Side-chain changes in an antibody Fv against a winged helix-turn-helix domain

The target is a winged helix-turn-helix domain-containing protein from Snodgrassella, possibly a single domain of it. The site lies mainly on its strands, with neighbouring loop and helix residues. All structures and outcomes described here are model predictions, not experimental results.

Target sequence: MPGTSYATQRSFILQRLREHPHSTLELRALGICSPAPRINELRNQGYVIETTRRHEYDSAGVVHSIAVYTLLTNTHKQND

Starting Fv: VH: QVQLQQSGAELVKPGASVKLSCKASGYNFIYYYMYWVKQRPGQGLEWIGEIYAGNGITNFNEKFKSKATLTVDKSSSTAYMQLSSLTSEDSAVYYCTRYGVPQYWGQGTLVTVSA VL: DIQMTQSPASLSVSVGETVTITCRASENVDNVLAWYQQKQGKSPQLLVYAASRLADGVPSRFSGSGSGTQYSLKINSLQSEDFGSYYCQHSWFPPITFGGGTKLEIK

Predicted complex (target, then binder):
């Protein structure tokens, strides 16, 4: 997504994560070149996003530990 | 509410096979791993393997790779584990658990292998 | 394979005491480390994930810490309902492994 602002990317990621969990590779395929920094920005804004791992093999038979992001319900309205 | 309902206790003979089920409800089954865990009486937890419900890709503890087969049925949101060539060492409680946050566990299935 | 060495194997303690259980990984597990509680006859339950984050509904007297290969679970001011078995587990790379467990008994 060339020329897309970080704010636009964060909104898109939130839209996707409200539907279901997404791996970093899935977000890249959807046009988010650097998912991890955008996820960190969302966390700093108060969203509760958990990272888990998916274990997948590439075509060479090598296993990878891939970040999967899950947005927990009620996270945006969390107050201290 | 999320639930993992496991099949009932099994009493089986050595050399037989058994197929255990874990029916999931209350969440979107295809976006999560199901782990399978063994616990012998009075002993700790052993990870058998995992299956990603969305694509059926599995990973196993090498100890169980020839013992256990993991499958899913997406239409019924049910995960299965088949244990083959049973011996007394396979007598244990077997749990399914949906990996994630939150994490959910089935109630366990007791398998007893007796001559 | 990443092996988890958990200590102690058992503890006998009184209500109100503070307990620390440790878990050493044979390789870096990058904080992809969970702690479970299992009461006798029951399924395990998640206490801590990502090394230090409490699962929903877990009392604040539980805390997780550590990084790399060294991790700890601390229980402050032990309550009667805290007795049972505790396990660490990594999910960094397969095979996923548990520590050997710690049985926490009333003194």
């Amino acid at each position: 997504m060339p020329g897309t602002s970080y704010a636009t990317q964060r909104s898109f990621i939130l839209q996707r994560l409200r539907e279901h969990p997404h791996s970093t590779l899935e977000l890249r395929a959807l046009g988010i070149c650097s998912p991890a920094p955008r996820i960190n920005e969302l966390r700093n804004q108060g969203y509760v996003i958990e990272t888990t791992r998916r274990h997948e093999y590439d075509s060479a038979g090598v296993v990878h530990s891939i970040a999967v992001y899950t947005l927990l319900t009620n996270t945006h309205k969390q107050n201290d | 509410q999320v639930q993992l309902q496991q099949s009932g206790a099994e009493l089986v003979k050595p050399g037989a096979s058994v197929k255990l089920s874990c029916k999931a409800s209350g969440y979107n089954f295809i976006y999560y791993y199901m782990y399978w865990v063994k616990q012998r009486p009075g002993q700790g937890l052993e990870w058998i393997g995992e299956i990603y419900a969305g694509n059926g890709i599995t990973n196993f503890n090498e100890k169980f790779k020839s013992k256990a087969t993991l499958t899913v049925d997406k239409s019924s949101s049910t995960a299965y584990m088949q244990l083959s060539s049973l011996t007394s060492e396979d007598s244990a409680v077997y749990y399914c658990t949906r990996y994630g946050v939150p994490q959910y566990w089935g109630q366990g299935t007791l398998v007893t292998v007796s001559a | 394979d990443i092996q988890m060495t958990q200590s102690p194997a058992s503890l006998s303690v009184s209500v109100g005491e503070t307990v620390t259980i440790t878990c050493r990984a044979s390789e870096n597990v990058d904080n992809v480390l969970a702690w479970y509680q299992q009461k006798q006859g029951k399924s395990p339950q998640l206490l801590v994930y990502a090394a230090s984050r409490l699962a929903d509904g877990v009392p604040s007297r539980f805390s997780g810490s550590g990084s790399g290969t060294q991790y700890s679970l601390k229980i402050n001011s032990l309550q009667s309902e805290d007795f049972g078995s505790y396990y660490c587990q990594h999910s960094w790379f397969p095979p996923i492994t548990f520590g050997g467990g710690t049985k926490l008994e009333i003194k």

Numbering is sequential along each chain, and binder residues are marked VH or VL. Each design is built on, and compared with, the best so far, called the incumbent.

The first design combines Y to H at VH position 33 with Y to F at VH position 99. The tyrosines rest against target R54 and T52, and hydrogen-bond to the backbone of H55 and R53, respectively. The pair is predicted to be very harmful. No reliable binding pose emerges, and neither mutation can be blamed alone.

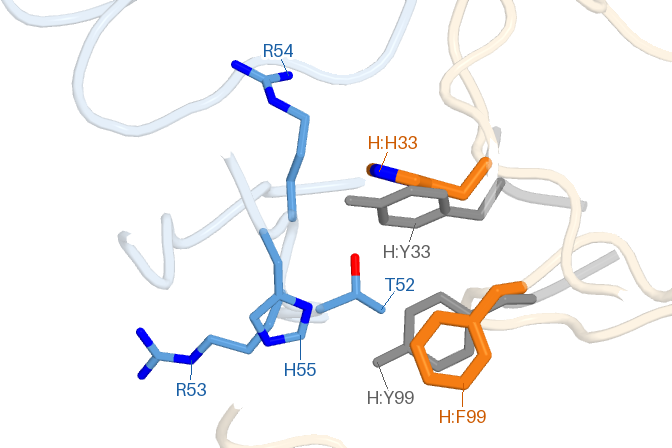
Y to H at VH 33 and Y to F at VH 99 near target T52, R53, R54 and H55, with old side chains gray, new ones orange and target residues blue. Dashes in these pictures mark polar contacts in a single prediction; the text follows the consensus of the predictions, so the two can differ.

At VH position 31, in CDR-H1, a Y lying against target H20 and P21 becomes F. This is predicted to be harmless but brings no gain, so it is not kept. The ring keeps both contacts, suggesting that the hydroxyl contributes little.

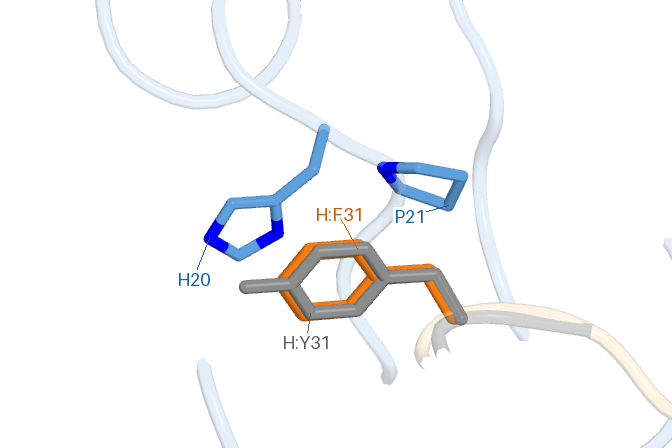
Y to F at VH 31, with target H20 and P21.

Next comes W to T at VL position 92, in CDR-L3. The tryptophan covers target R53 and S65, while its backbone hydrogen-bonds to H55 and S65. Predicted affinity is far lower. The model finds no dependable pose; a short, beta-branched residue may support this loop poorly.

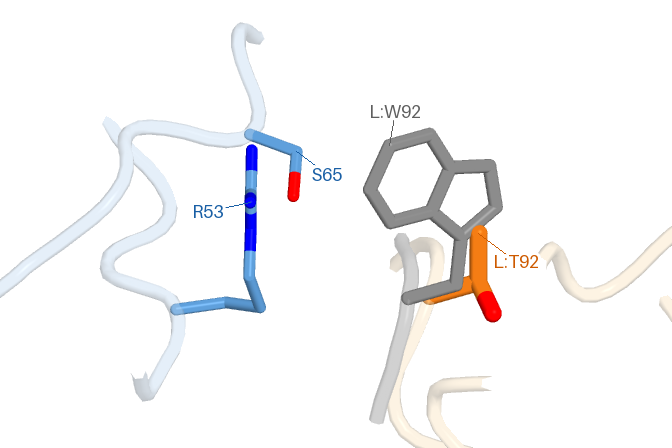
W to T at VL 92, overlaid on the earlier pose, with target R53 and S65.

Y to D at VH position 33 replaces the ring that meets target R54 and the H55 backbone. The mutation is computed to be favorable, and this design becomes the incumbent. Aspartate forms a salt bridge with R54, and the charge pairing apparently outweighs both the lost tyrosine contacts and the loss of the hydrogen bond from VH Y52 to R54.

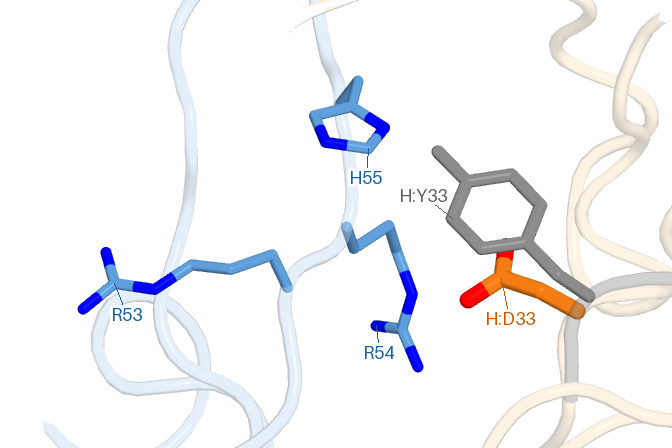
Y to D at VH 33, with target R53, R54 and H55.

In the framework, Y to F at VL position 49 alters a residue that leans on target E50. Predicted affinity is lower, and the tyrosine stays. The pose shifts, the phenylalanine meets target L72 instead, and VH loses hydrogen bonds to target H55 and Y57. A wholly nonpolar ring is probably a poor neighbour for the glutamate.

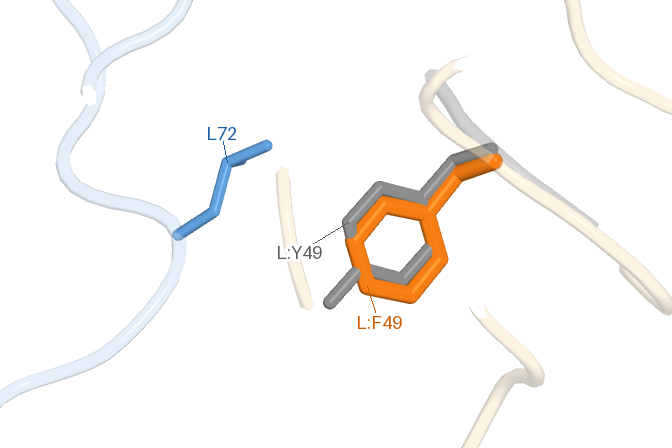
Y to F at VL 49, with the old binder overlaid on the new pose and target L72 shown.

Another design pairs E to S at VH position 50 with S to H at VL position 91. Both originals hydrogen-bond to target H55, the serine through its backbone. Together they are computed to be strongly unfavorable. VH S50 makes no lasting contact, and although VL H91 keeps its bond, VL W92 loses its backbone bonds to target H55 and S65. Either mutation could be disturbing this network.

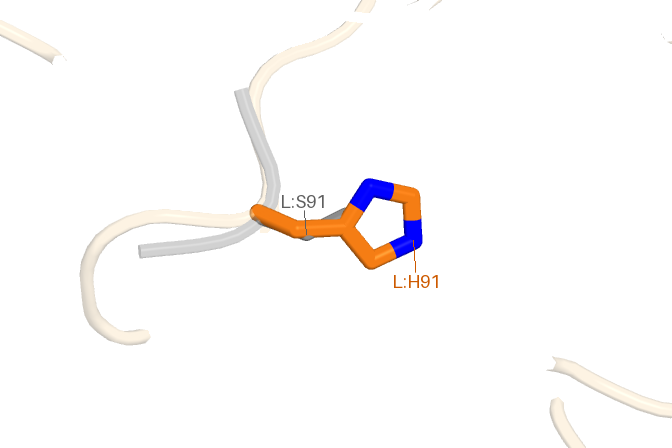
S to H at VL 91, with no target residue near enough to draw.

D to E at VL position 30 lengthens a CDR-L1 residue that has no stable target contact. Predicted affinity is essentially unchanged, and the incumbent stands. The glutamate finds no steady partner either.

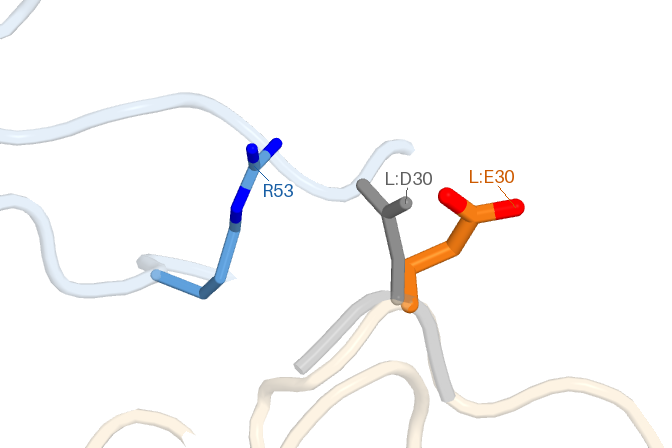
D to E at VL 30, with target R53.

In VH, Y to N at position 31 accompanies I to T at position 57. The tyrosine sits against target H20, and the isoleucine only grazes H55. The combination is predicted to be very harmful. It yields no trustworthy pose, so contacts cannot explain the result.

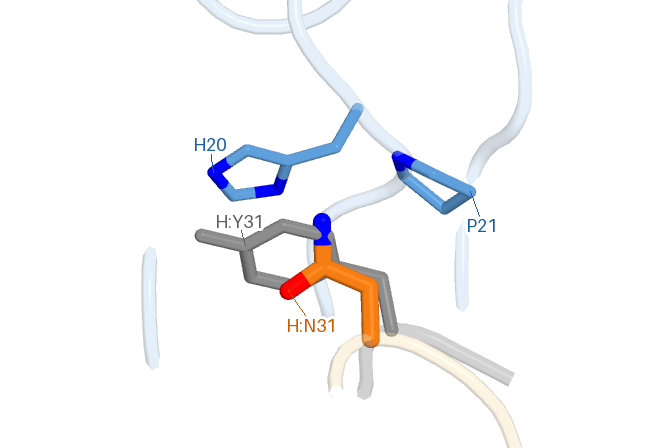
Y to N at VH 31, overlaid on the earlier pose, with target H20 and P21.

The next design joins T to A at VH position 58 with Y to R at VL position 49. The threonine brushes target Y57, and the tyrosine lies against target E50. Predicted affinity is higher, and both mutations enter the incumbent. The alanine makes no steady contact and VH N59 loses its hydrogen bond to target Y57, but the arginine keeps the packing on target E50 and adds a salt bridge. That bridge is the likelier source of the gain, though it is not tested alone.

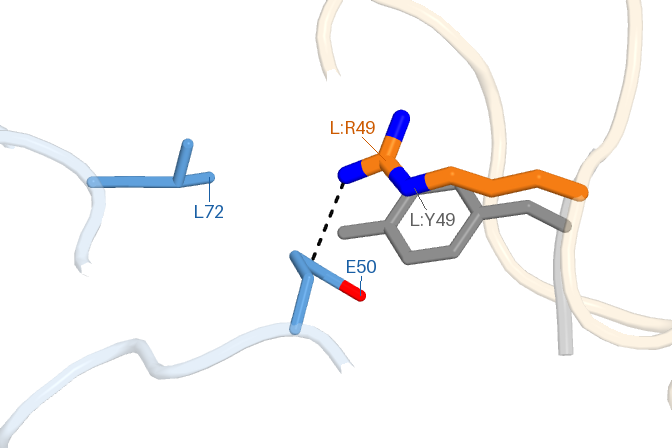
Y to R at VL 49, with target E50 and L72.

E to M at VH position 50 is then combined with F to W at VL position 93. The glutamate hydrogen-bonds to target H55, and the phenylalanine spans V63, H64 and S65. The result is computed to be strongly unfavorable. Methionine touches R54 and H55 without that hydrogen bond, and tryptophan no longer meets V63. Either loss could matter.

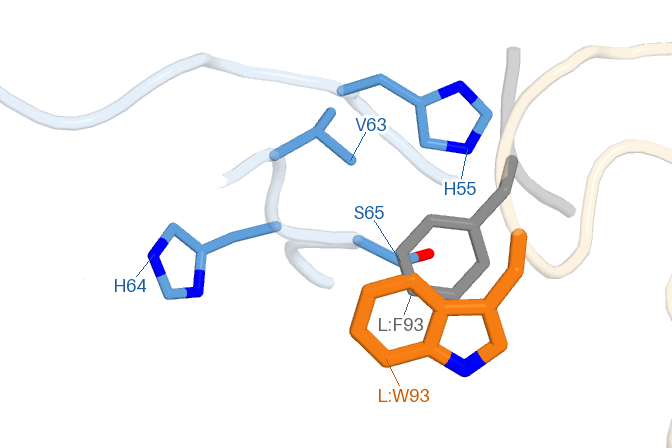
F to W at VL 93, with target H55, V63, H64 and S65.

In VL, D to E at position 30, L to W at position 54 and W to L at position 92 arrive together. The first two positions lack stable target contacts, while W92 covers target R53 and S65. The set is predicted to be helpful, and all three are carried forward. VL E30 now forms a salt bridge with target R53, VL L92 keeps the backbone bonds to H55 and S65, and VL W54 has no steady contact. Since the glutamate did nothing alone, removing the bulky ring at 92 may let it reach the arginine, although the credit cannot be divided.

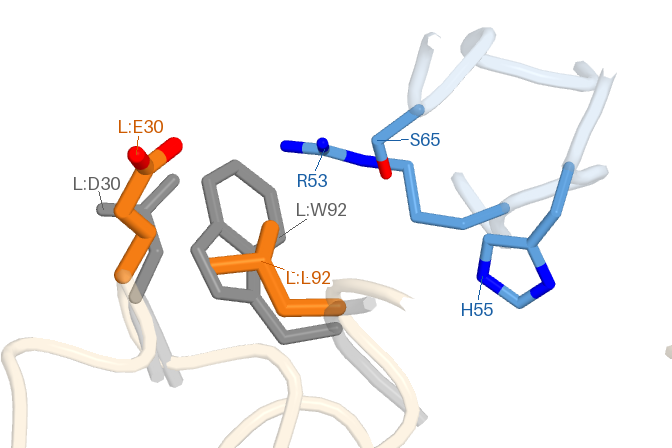
W to L at VL 92 and D to E at VL 30, with target R53, H55 and S65.

Y to L at VH position 99, in CDR-H3, removes the ring resting on target T52. Predicted affinity is much lower. Leucine loses T52 and only skims target R53, so it seems a poor fit for this spot.

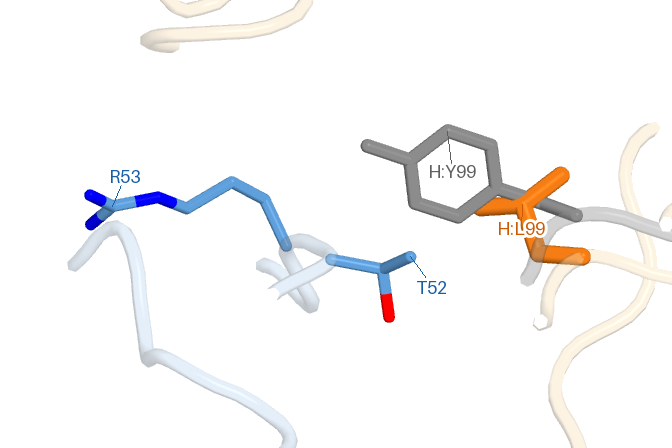
Y to L at VH 99, with target T52 and R53.

Y to N at VH position 31 returns, now with V to L at VL position 32. The original residues touch target H20 and R53, respectively. This pairing is computed to be unfavorable. Both contacts survive, but VH D33 loses its salt bridge to target R54 and VH Y99 leaves T52, so the cost may be indirect.

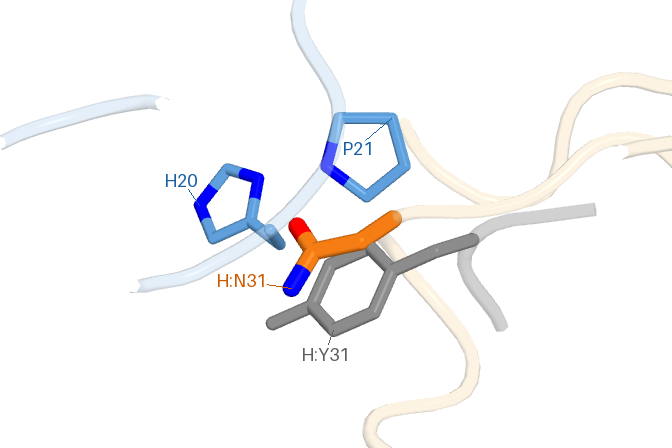
Y to N at VH 31, with target H20 and P21.

A further design makes G to P at VH position 26, E to N at VL position 30 and V to I at VL position 32. The glycine has no steady target contact, while the glutamate pairs with target R53 and the valine packs against it. These are predicted to be very harmful together. Isoleucine keeps the packing, but asparagine loses the salt bridge. That is a plausible cause, though proline might also strain its loop.

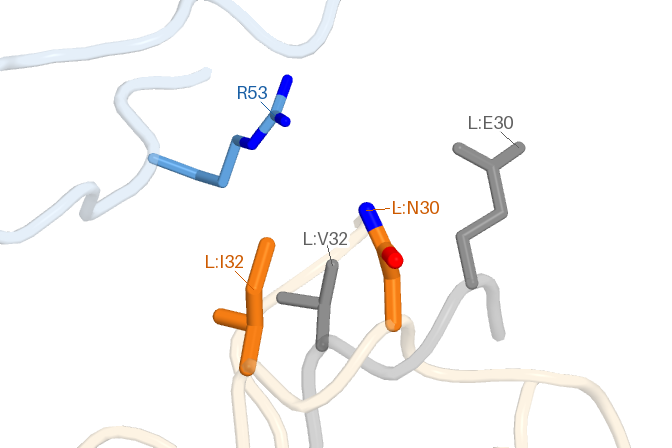
V to I at VL 32 and E to N at VL 30, with target R53.

Y to Q at VH position 52 comes with V to D at VL position 32 and S to Q at VL position 91. The old residues meet target R54, R53 and H55, respectively. Predicted affinity is lower. Yet VH Q52 adds a hydrogen bond to target E56, VL D32 forms a salt bridge with target R53, and VL Q91 keeps its backbone bond. VL F93 slips off target H64, but the contacts do not clearly explain the decline.

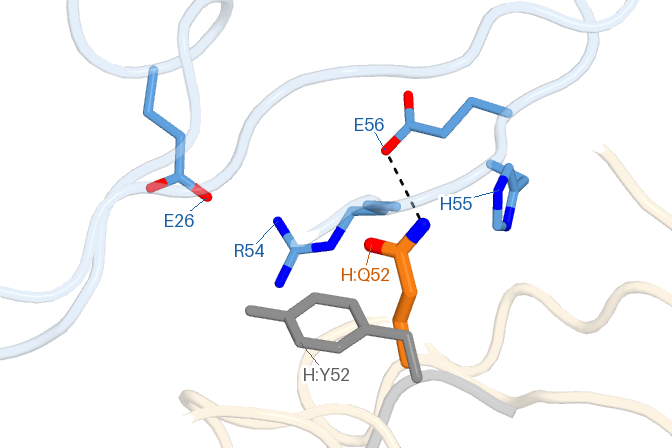
Y to Q at VH 52, with target E26, R54, H55 and E56.

Y to Q at VH position 99 again replaces the ring on target T52. The mutation is predicted to be harmless, without displacing the incumbent. Glutamine makes no lasting contact, and the pose shifts, giving up packing on target Y57 and V63. The contacts leave unexplained why it is tolerated when leucine is not.

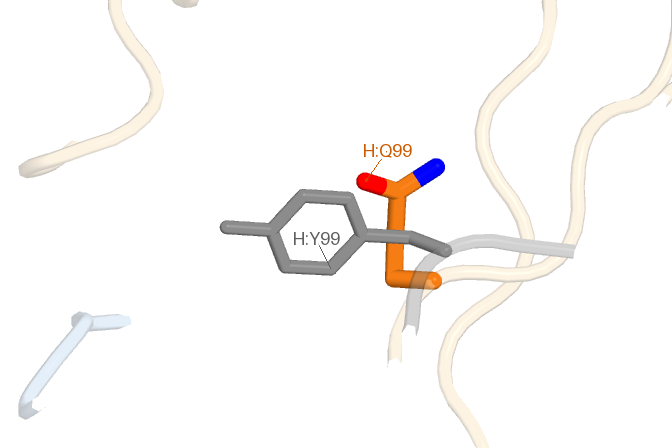
Y to Q at VH 99, with the old binder overlaid on the new pose and no target residue near enough to draw.

Y to S at VH position 99 is tried with R to K at VL position 49 and P to S at VL position 94. The old residues engage target T52, E50, and H55 with V63, respectively. The combination is computed to be unfavorable. In a shifted pose, lysine keeps the salt bridge, but the serines lose T52 and V63, so reduced packing may be responsible.

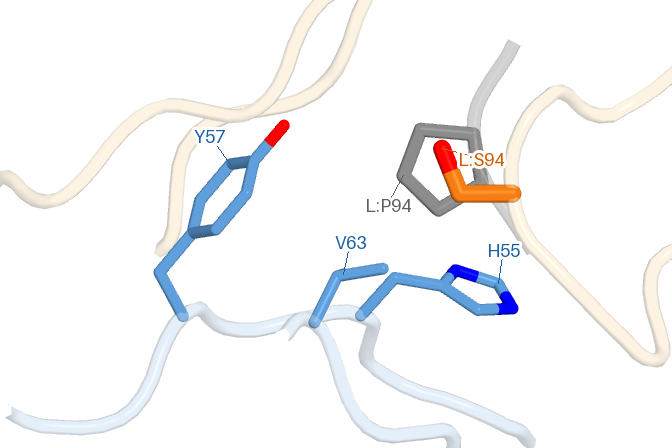
P to S at VL 94, with target H55, Y57 and V63.

The best design overall is therefore the incumbent carrying VH D33 and A58 with VL E30, R49, W54 and L92. Its interface is modelled with confidence, and its predicted affinity is far higher than that of the starting Fv.

Final Fv: VH: QVQLQQSGAELVKPGASVKLSCKASGYNFIYYDMYWVKQRPGQGLEWIGEIYAGNGIANFNEKFKSKATLTVDKSSSTAYMQLSSLTSEDSAVYYCTRYGVPQYWGQGTLVTVSA VL: DIQMTQSPASLSVSVGETVTITCRASENVENVLAWYQQKQGKSPQLLVRAASRWADGVPSRFSGSGSGTQYSLKINSLQSEDFGSYYCQHSLFPPITFGGGTKLEIK

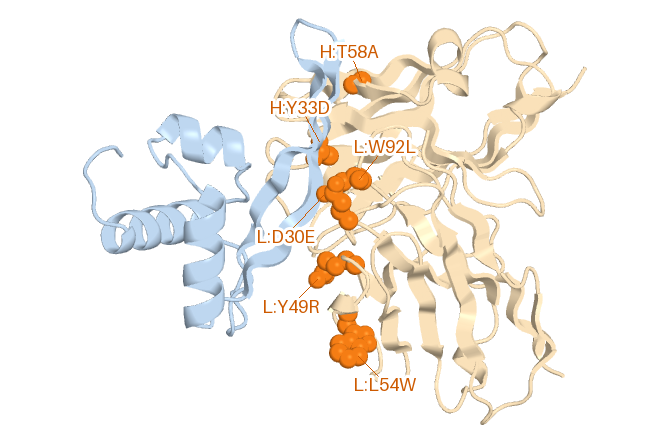
The final complex, with the target pale blue, the binder pale orange and side chains that differ from the start as orange spheres.

The predictions favor a binder that complements the charges on the target's strands: aspartate at VH 33 for target R54, arginine at VL 49 alongside VL R53 for target E50, and glutamate at VL 30, with leucine at VL 92, for target R53. Only the aspartate's benefit is isolated. Around target H55, they favor keeping VH E50 and the backbone hydrogen bonds of VL 91 and 92, with VL F93 and P94 packing on V63 and its neighbours. An aromatic ring at VH 31 suits target H20, and tyrosine at VH 99 suits T52, though glutamine is tolerated there.

They disfavor phenylalanine at VL 49, threonine at VL 92 and leucine at VH 99. Every design that replaces VH E50 or VL V32 also fares worse, though always with other mutations present, and a new salt bridge does not by itself guarantee higher predicted affinity.